# Designing a minibinder against the putative methyltransferase RcsF

The target is the putative S-adenosylmethionine-dependent methyltransferase RcsF, and the starting design is a three-helix minibinder of 79 residues.

Target sequence: MTHSVSPIGYIRSCFMEKFAIPRQPLLAPAARGTLELLPPFDQVEALEGLEQVSHVWLLFLFHQALEDKPRLKVRPPRLGGNRSLGVFATRATHRPNGIGQSVVRLEGFEAGRLWLSGIDLLDGTPVLDIKPYVPYADAVADARNGIADAPPPGIAVEWSEQARRQAHEHGQRLRQPVAELIEQCLAQDPRPAYQKPEPGRRYGVRLWDLDVHWHYPRPDLIRVLDVAGGD

Starting design: DLYDEIDELIESHFPRFERRYRRYSRRYSREELLMRFKDQVSFEIDELLDDDMSEEEIDELIEEAEDEVLENYLRQLRR

Helix 2 makes most of the contacts. Its Met35, Asp39 and Phe43 lie along a target surface formed by Phe19 and Tyr203, while its Asp46 and Glu47 reach target Arg75 and the loop from Ala92 to His94. Helix 1 meets target Tyr194 and Lys196, and helix 3 meets target Met16, Gln64 and Arg206.

All structures, and all judgments of whether binding rises, falls or holds, are computed rather than measured. Each variant is built on and compared with the parent, the best design so far, which changes only when a variant outperforms it.

## 1. D7E, E47Q, L48Y

This variant is predicted to bind much worse. In the parent, Asp7 sits near the like-charged target Glu198, Glu47 hydrogen-bonds to target Thr93 and His94, and Leu48 rests against target Arg71 and His94. The variant finds no reliable placement, so the damage cannot be traced to one substitution.

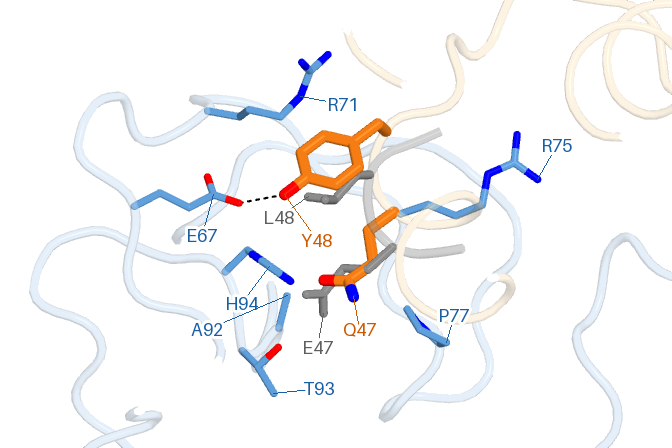
E47Q and L48Y near target Arg71, Thr93 and His94, with old side chains gray, new ones orange and target residues blue. The close-ups each come from a single predicted structure, whose polar contacts are dashed; the text counts only contacts that most of the models share.

## 2. F43Y, L48Q, R79I

Predicted binding is about the same. Tyr43 keeps the phenylalanine's contact with target Lys18 but loses Phe19, and Ile79 gives up a salt bridge to target Asp123. Gln48 retains the leucine's packing and adds a hydrogen bond to target His94, which may offset those losses.

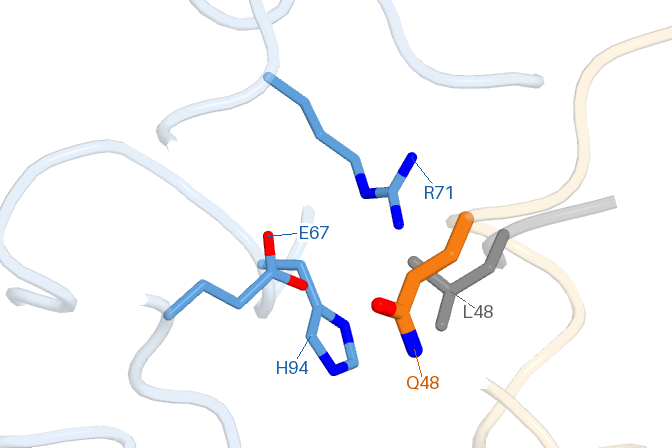
L48Q beside target Glu67, Arg71 and His94.

## 3. R36P, L48V, Q76Y

Together these are predicted to bind much worse, and no dependable pose emerges. The parent's Arg36 pairs with target Glu17 and Asp211. Proline cannot do that and tends to break helices, making it a plausible culprit. However, Leu48's packing and Gln76's hydrogen bonds to target Met16 and Arg206 are also at stake.

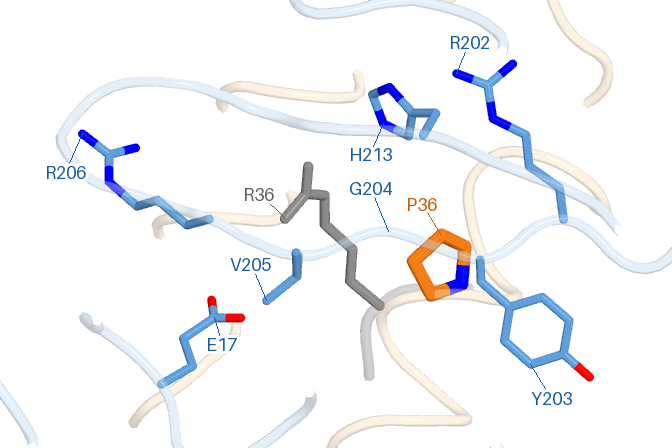
R36P near target Glu17, Gly204 and Arg206.

## 4. Y3L, R27L, E68K

The variant is predicted to bind far worse. It removes the ring packed against target Tyr194, takes away the loop arginine paired with target Asp211 and Asp231, and reverses the charge beside target Gln64. Without a trustworthy pose, their separate effects are unknown.

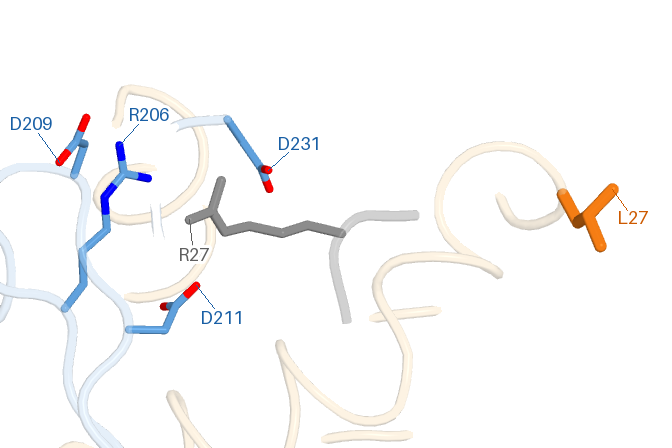
R27L, overlaid on the parent's pose, near target Arg206, Asp211 and Asp231.

## 5. R36N, K38M, Q76E

Predicted binding holds steady. Asn36 loses the arginine's salt bridges, while Met38 removes a positive charge near target Arg201. Glu76 trades the glutamine's contacts for a salt bridge to target Arg206. Arg36 is therefore replaceable, at least in this combination.

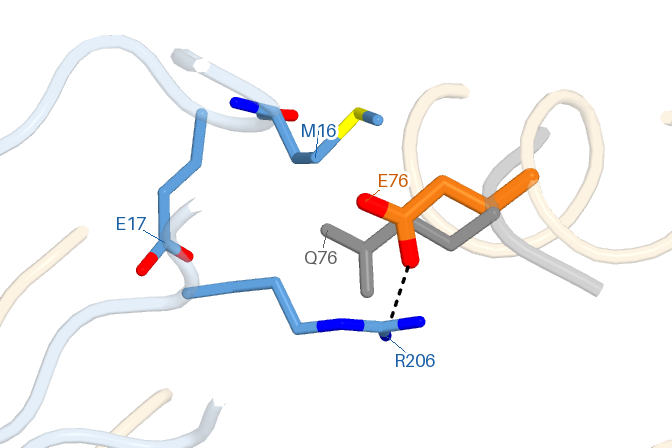
Q76E beside target Met16, Glu17 and Arg206.

## 6. D7E, E68D, R79K

These conservative substitutions leave predicted binding essentially unchanged. Glu7 reaches target Arg201, Asp68 pairs with target Lys18, and Lys79 preserves the salt bridge to target Asp123. The added charge pairs bring no clear gain, perhaps because water competes for them.

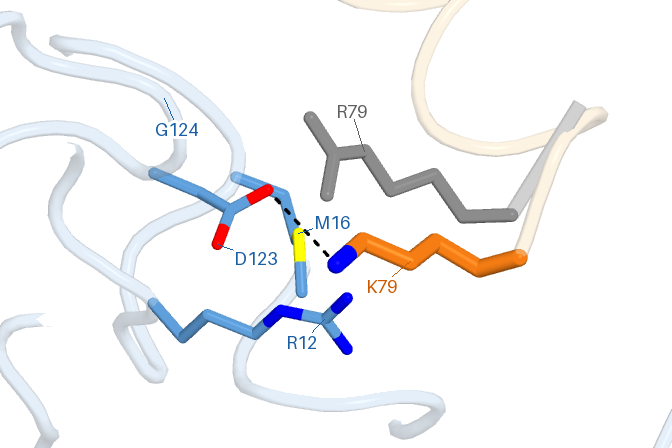
R79K among target Arg12, Met16 and Asp123.

## 7. E32T, D46Y, Q76Y

This combination is predicted to bind much worse. Thr32 loses a hydrogen bond to target His213. Tyr46 packs on target Arg75 through Pro77 but forfeits the aspartate's salt bridge and backbone hydrogen bond to Arg75, and Tyr76 makes no lasting contact.

The binder shifts, and helix 1 loses contacts with target Tyr194 and Lys196. Bulky rings may fit these polar sites poorly, though neither is tested alone.

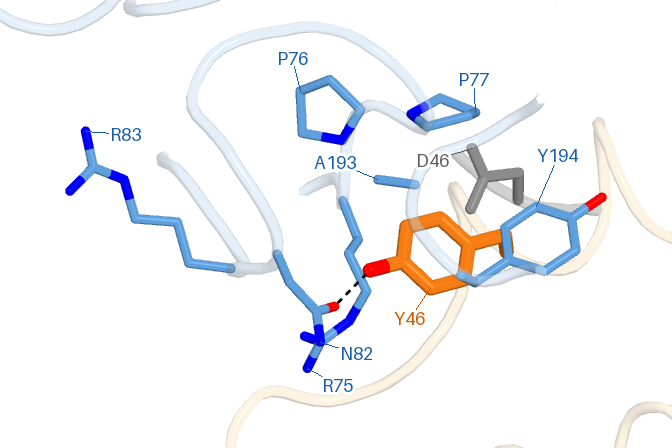
D46Y near target Arg75, Pro77, Asn82 and Tyr194.

## 8. D7Y, E47Q, Q76D

The prediction shows no real change in binding. Tyr7 packs on target Tyr194 and hydrogen-bonds to Gln195, while Asp76 pairs with target Arg206. Gln47 loses the hydrogen bonds to target Thr93 and His94 but keeps its backbone bond to target Arg75.

With D7E and E47Q each tolerated in other combinations, suspicion for variant 1 falls on L48Y.

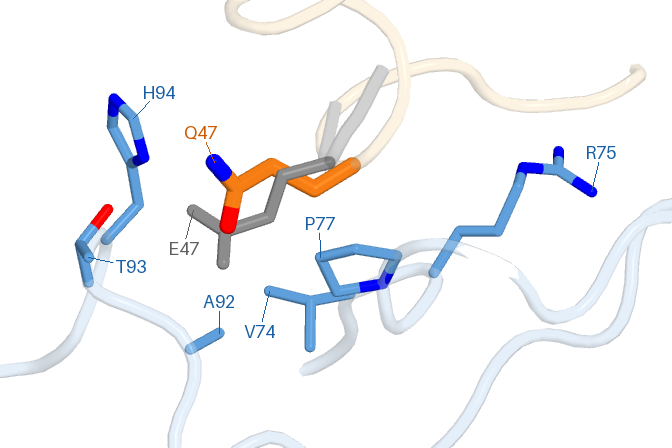
E47Q near target Arg75, Pro77, Thr93 and His94.

## 9. R27Q, D39E, R75M

The variant is predicted to bind about as well as the parent. Gln27 loses the arginine's salt bridges, and Glu39 exchanges a salt bridge to target Arg201 for a hydrogen bond to the target Gly204 backbone. Binder position 75 has little contact as either arginine or methionine.

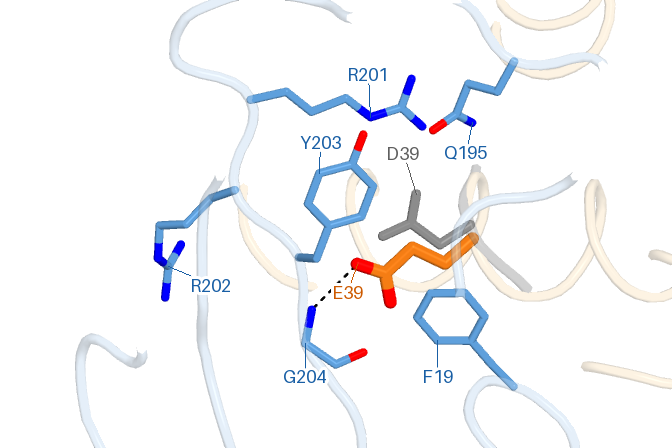
D39E near target Phe19, Arg201, Tyr203 and Gly204.

## 10. L49I

Predicted binding stays level. Leucine and isoleucine both only graze target Arg75 from this loop position, so the different branching probably matters little.

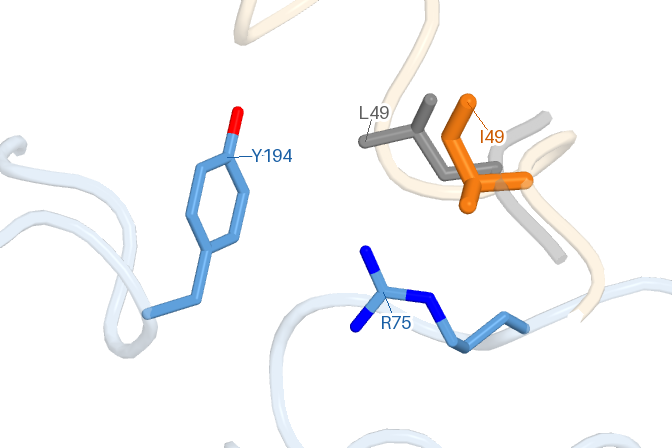
L49I near target Arg75 and Tyr194.

## 11. D39N

This substitution is predicted to bind better and enters the parent. Asn39, in the middle of helix 2, still packs on target Phe19 and Tyr203. It gives up the salt bridge to target Arg201, which binder Asp7 picks up, and hydrogen-bonds to the target Gly204 backbone.

Glu39 also reached that backbone, in a variant with no net gain. The likelier advantage is that a neutral amide costs less than a carboxylate to bury against aromatic rings.

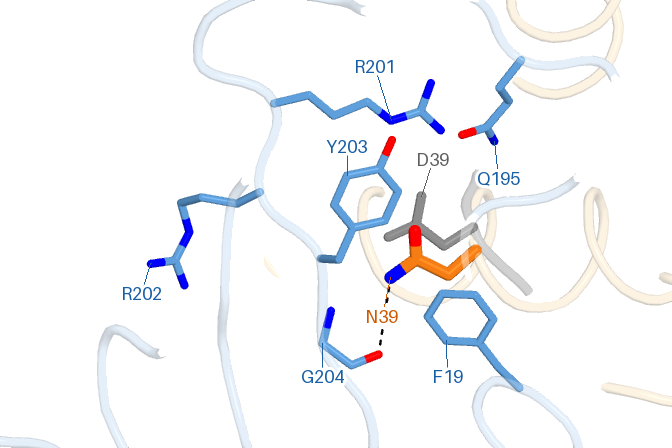
D39N among target Phe19, Arg201, Tyr203 and Gly204.

## 12. E47D

The shorter acid makes little difference to predicted binding. Asp47 no longer reaches target Thr93 and His94, but keeps the backbone bond to target Arg75 and the packing on Pro77. As with Gln47, the lost hydrogen bonds appear dispensable.

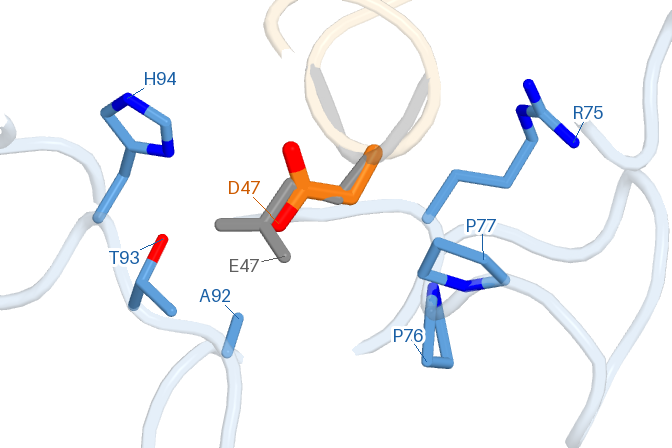
E47D near target Arg75, Pro77, Thr93 and His94.

## 13. R27K, N72A, R79K

Binding is predicted to be much the same. Lys27 and Lys79 preserve the salt bridges to target Asp211 and Asp123. Ala72 loses hydrogen bonds to target Met16 and Gln64, while new bonds from binder Gln40 and Tyr73 to target Glu17 may compensate.

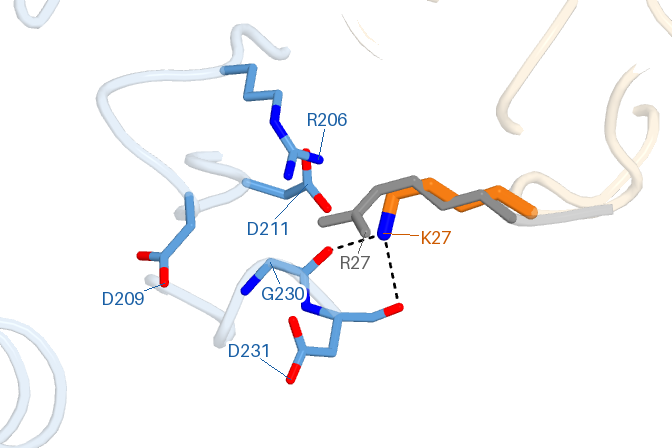
R27K near target Arg206, Asp211 and Asp231.

## 14. M35W

Tryptophan here is predicted to bind worse. It covers target Arg202 through Gly204, as methionine does, and extends to His213. Neighboring binder Glu32 loses its packing on His213 and its salt bridge to Arg202, suggesting that the rigid ring crowds a site better suited to a flexible chain.

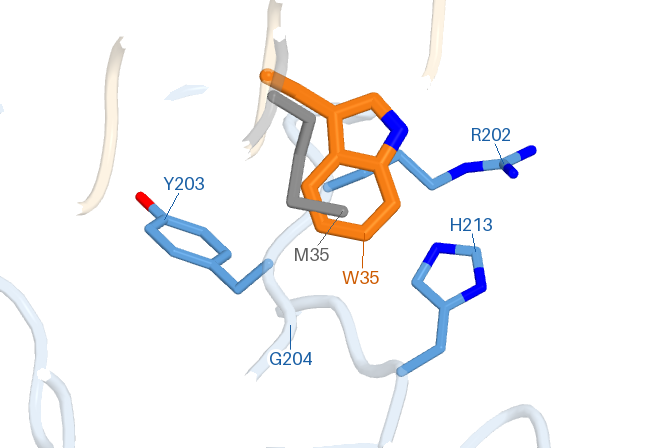
M35W against target Arg202, Tyr203, Gly204 and His213.

## 15. Y3F, S42G, R75Y

This variant is predicted to bind better and becomes the parent. Phe3 stays on target Tyr194 and also touches Asn82. Gly42 gives up the serine's contacts with target Tyr194 and Gln195, possibly making room for binder Asp46's new bond to the Tyr194 backbone.

On helix 3, Tyr75 hydrogen-bonds to target Arg12 and Asp123, where the arginine only brushed Gln64. No substitution can be credited alone.

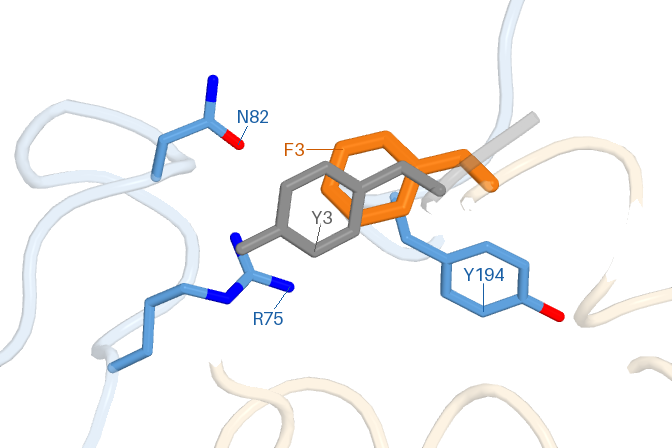
Y3F near target Arg75, Asn82 and Tyr194.

## 16. Q40N

Predicted binding is preserved. Asn40 keeps the packing on target Glu17 and adds a hydrogen bond to it, while binder Tyr75 loses its bond to target Asp123. Either amide seems to serve here.

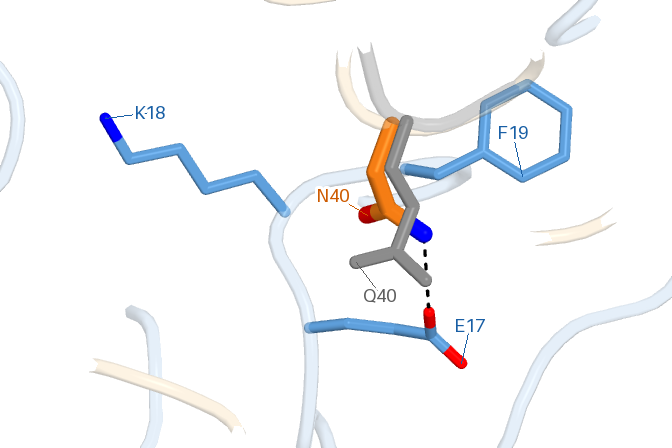
Q40N beside target Glu17, Lys18 and Phe19.

## 17. E47T

The variant is predicted to bind on a par with the parent. Thr47 drops the bonds to target Thr93 and His94 and packs on target Arg75 and Pro77. The backbone bond to Arg75 again survives, so main-chain position may matter more here than side-chain identity.

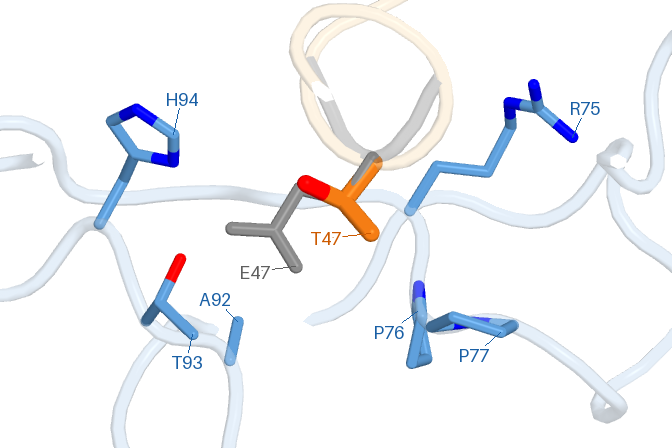
E47T near target Arg75, Pro77, Thr93 and His94.

## 18. E5K, I6V, D51E

These substitutions are predicted to bind better and are kept. Val6 packs on target Tyr194 as isoleucine did, while Lys5 and Glu51 make no persistent target contact. Elsewhere, binder Asp7 packs on Tyr194, and Asn39 regains the bond to target Gly204 that it lost in variant 15. The substituted residues' own contacts do not explain the gain.

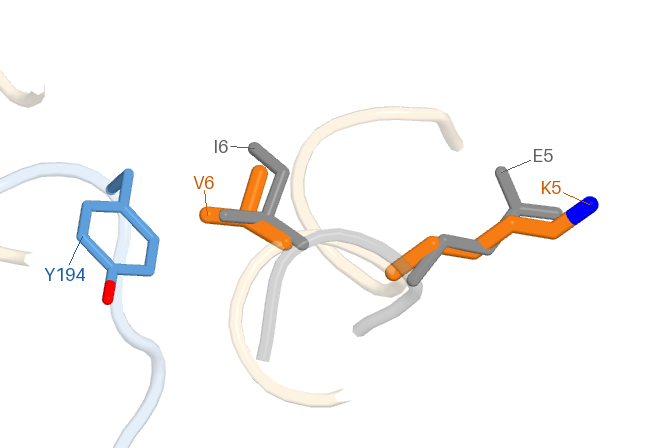
I6V and E5K with target Tyr194.

## The final design

Variant 18 is the best overall and is predicted to bind much better than the start, with a confidently modelled interface. It carries Y3F, E5K, I6V, D39N, S42G, D51E and R75Y.

Final sequence: DLFDKVDELIESHFPRFERRYRRYSRRYSREELLMRFKNQVGFEIDELLDEDMSEEEIDELIEEAEDEVLENYLYQLRR

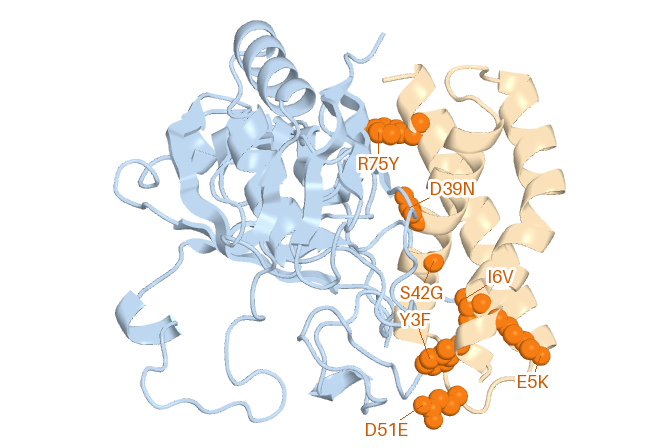
The final complex, with the target pale blue, the binder pale orange and side chains that differ from the start as orange spheres.

## What the predictions favor

Helix 2 carries the interface. The predictions favor a neutral amide at binder position 39, against target Phe19 and near the Gly204 backbone, flanked by a flexible Met35 and an aromatic residue at 43. Asp46 holds target Arg75 and the backbone around Tyr194. Position 47 accepts glutamate, glutamine, aspartate or threonine, all preserving the backbone bond to Arg75.

On helix 1, Phe3, Val6 and Asp7 gather around target Tyr194. On helix 3, Tyr75 reaches target Asp123, and position 76 suits glutamine or an acid facing target Arg206. Phe3, Val6, Gly42 and Tyr75 are supported only as parts of combinations. Peripheral salt bridges can often be traded with little predicted effect.

The clearest thing to avoid is tryptophan at 35. Proline at 36, tyrosine at 46, 48 or 76, and the combination of Y3L, R27L and E68K also warrant caution, although each appears only alongside other changes in variants predicted to bind much worse.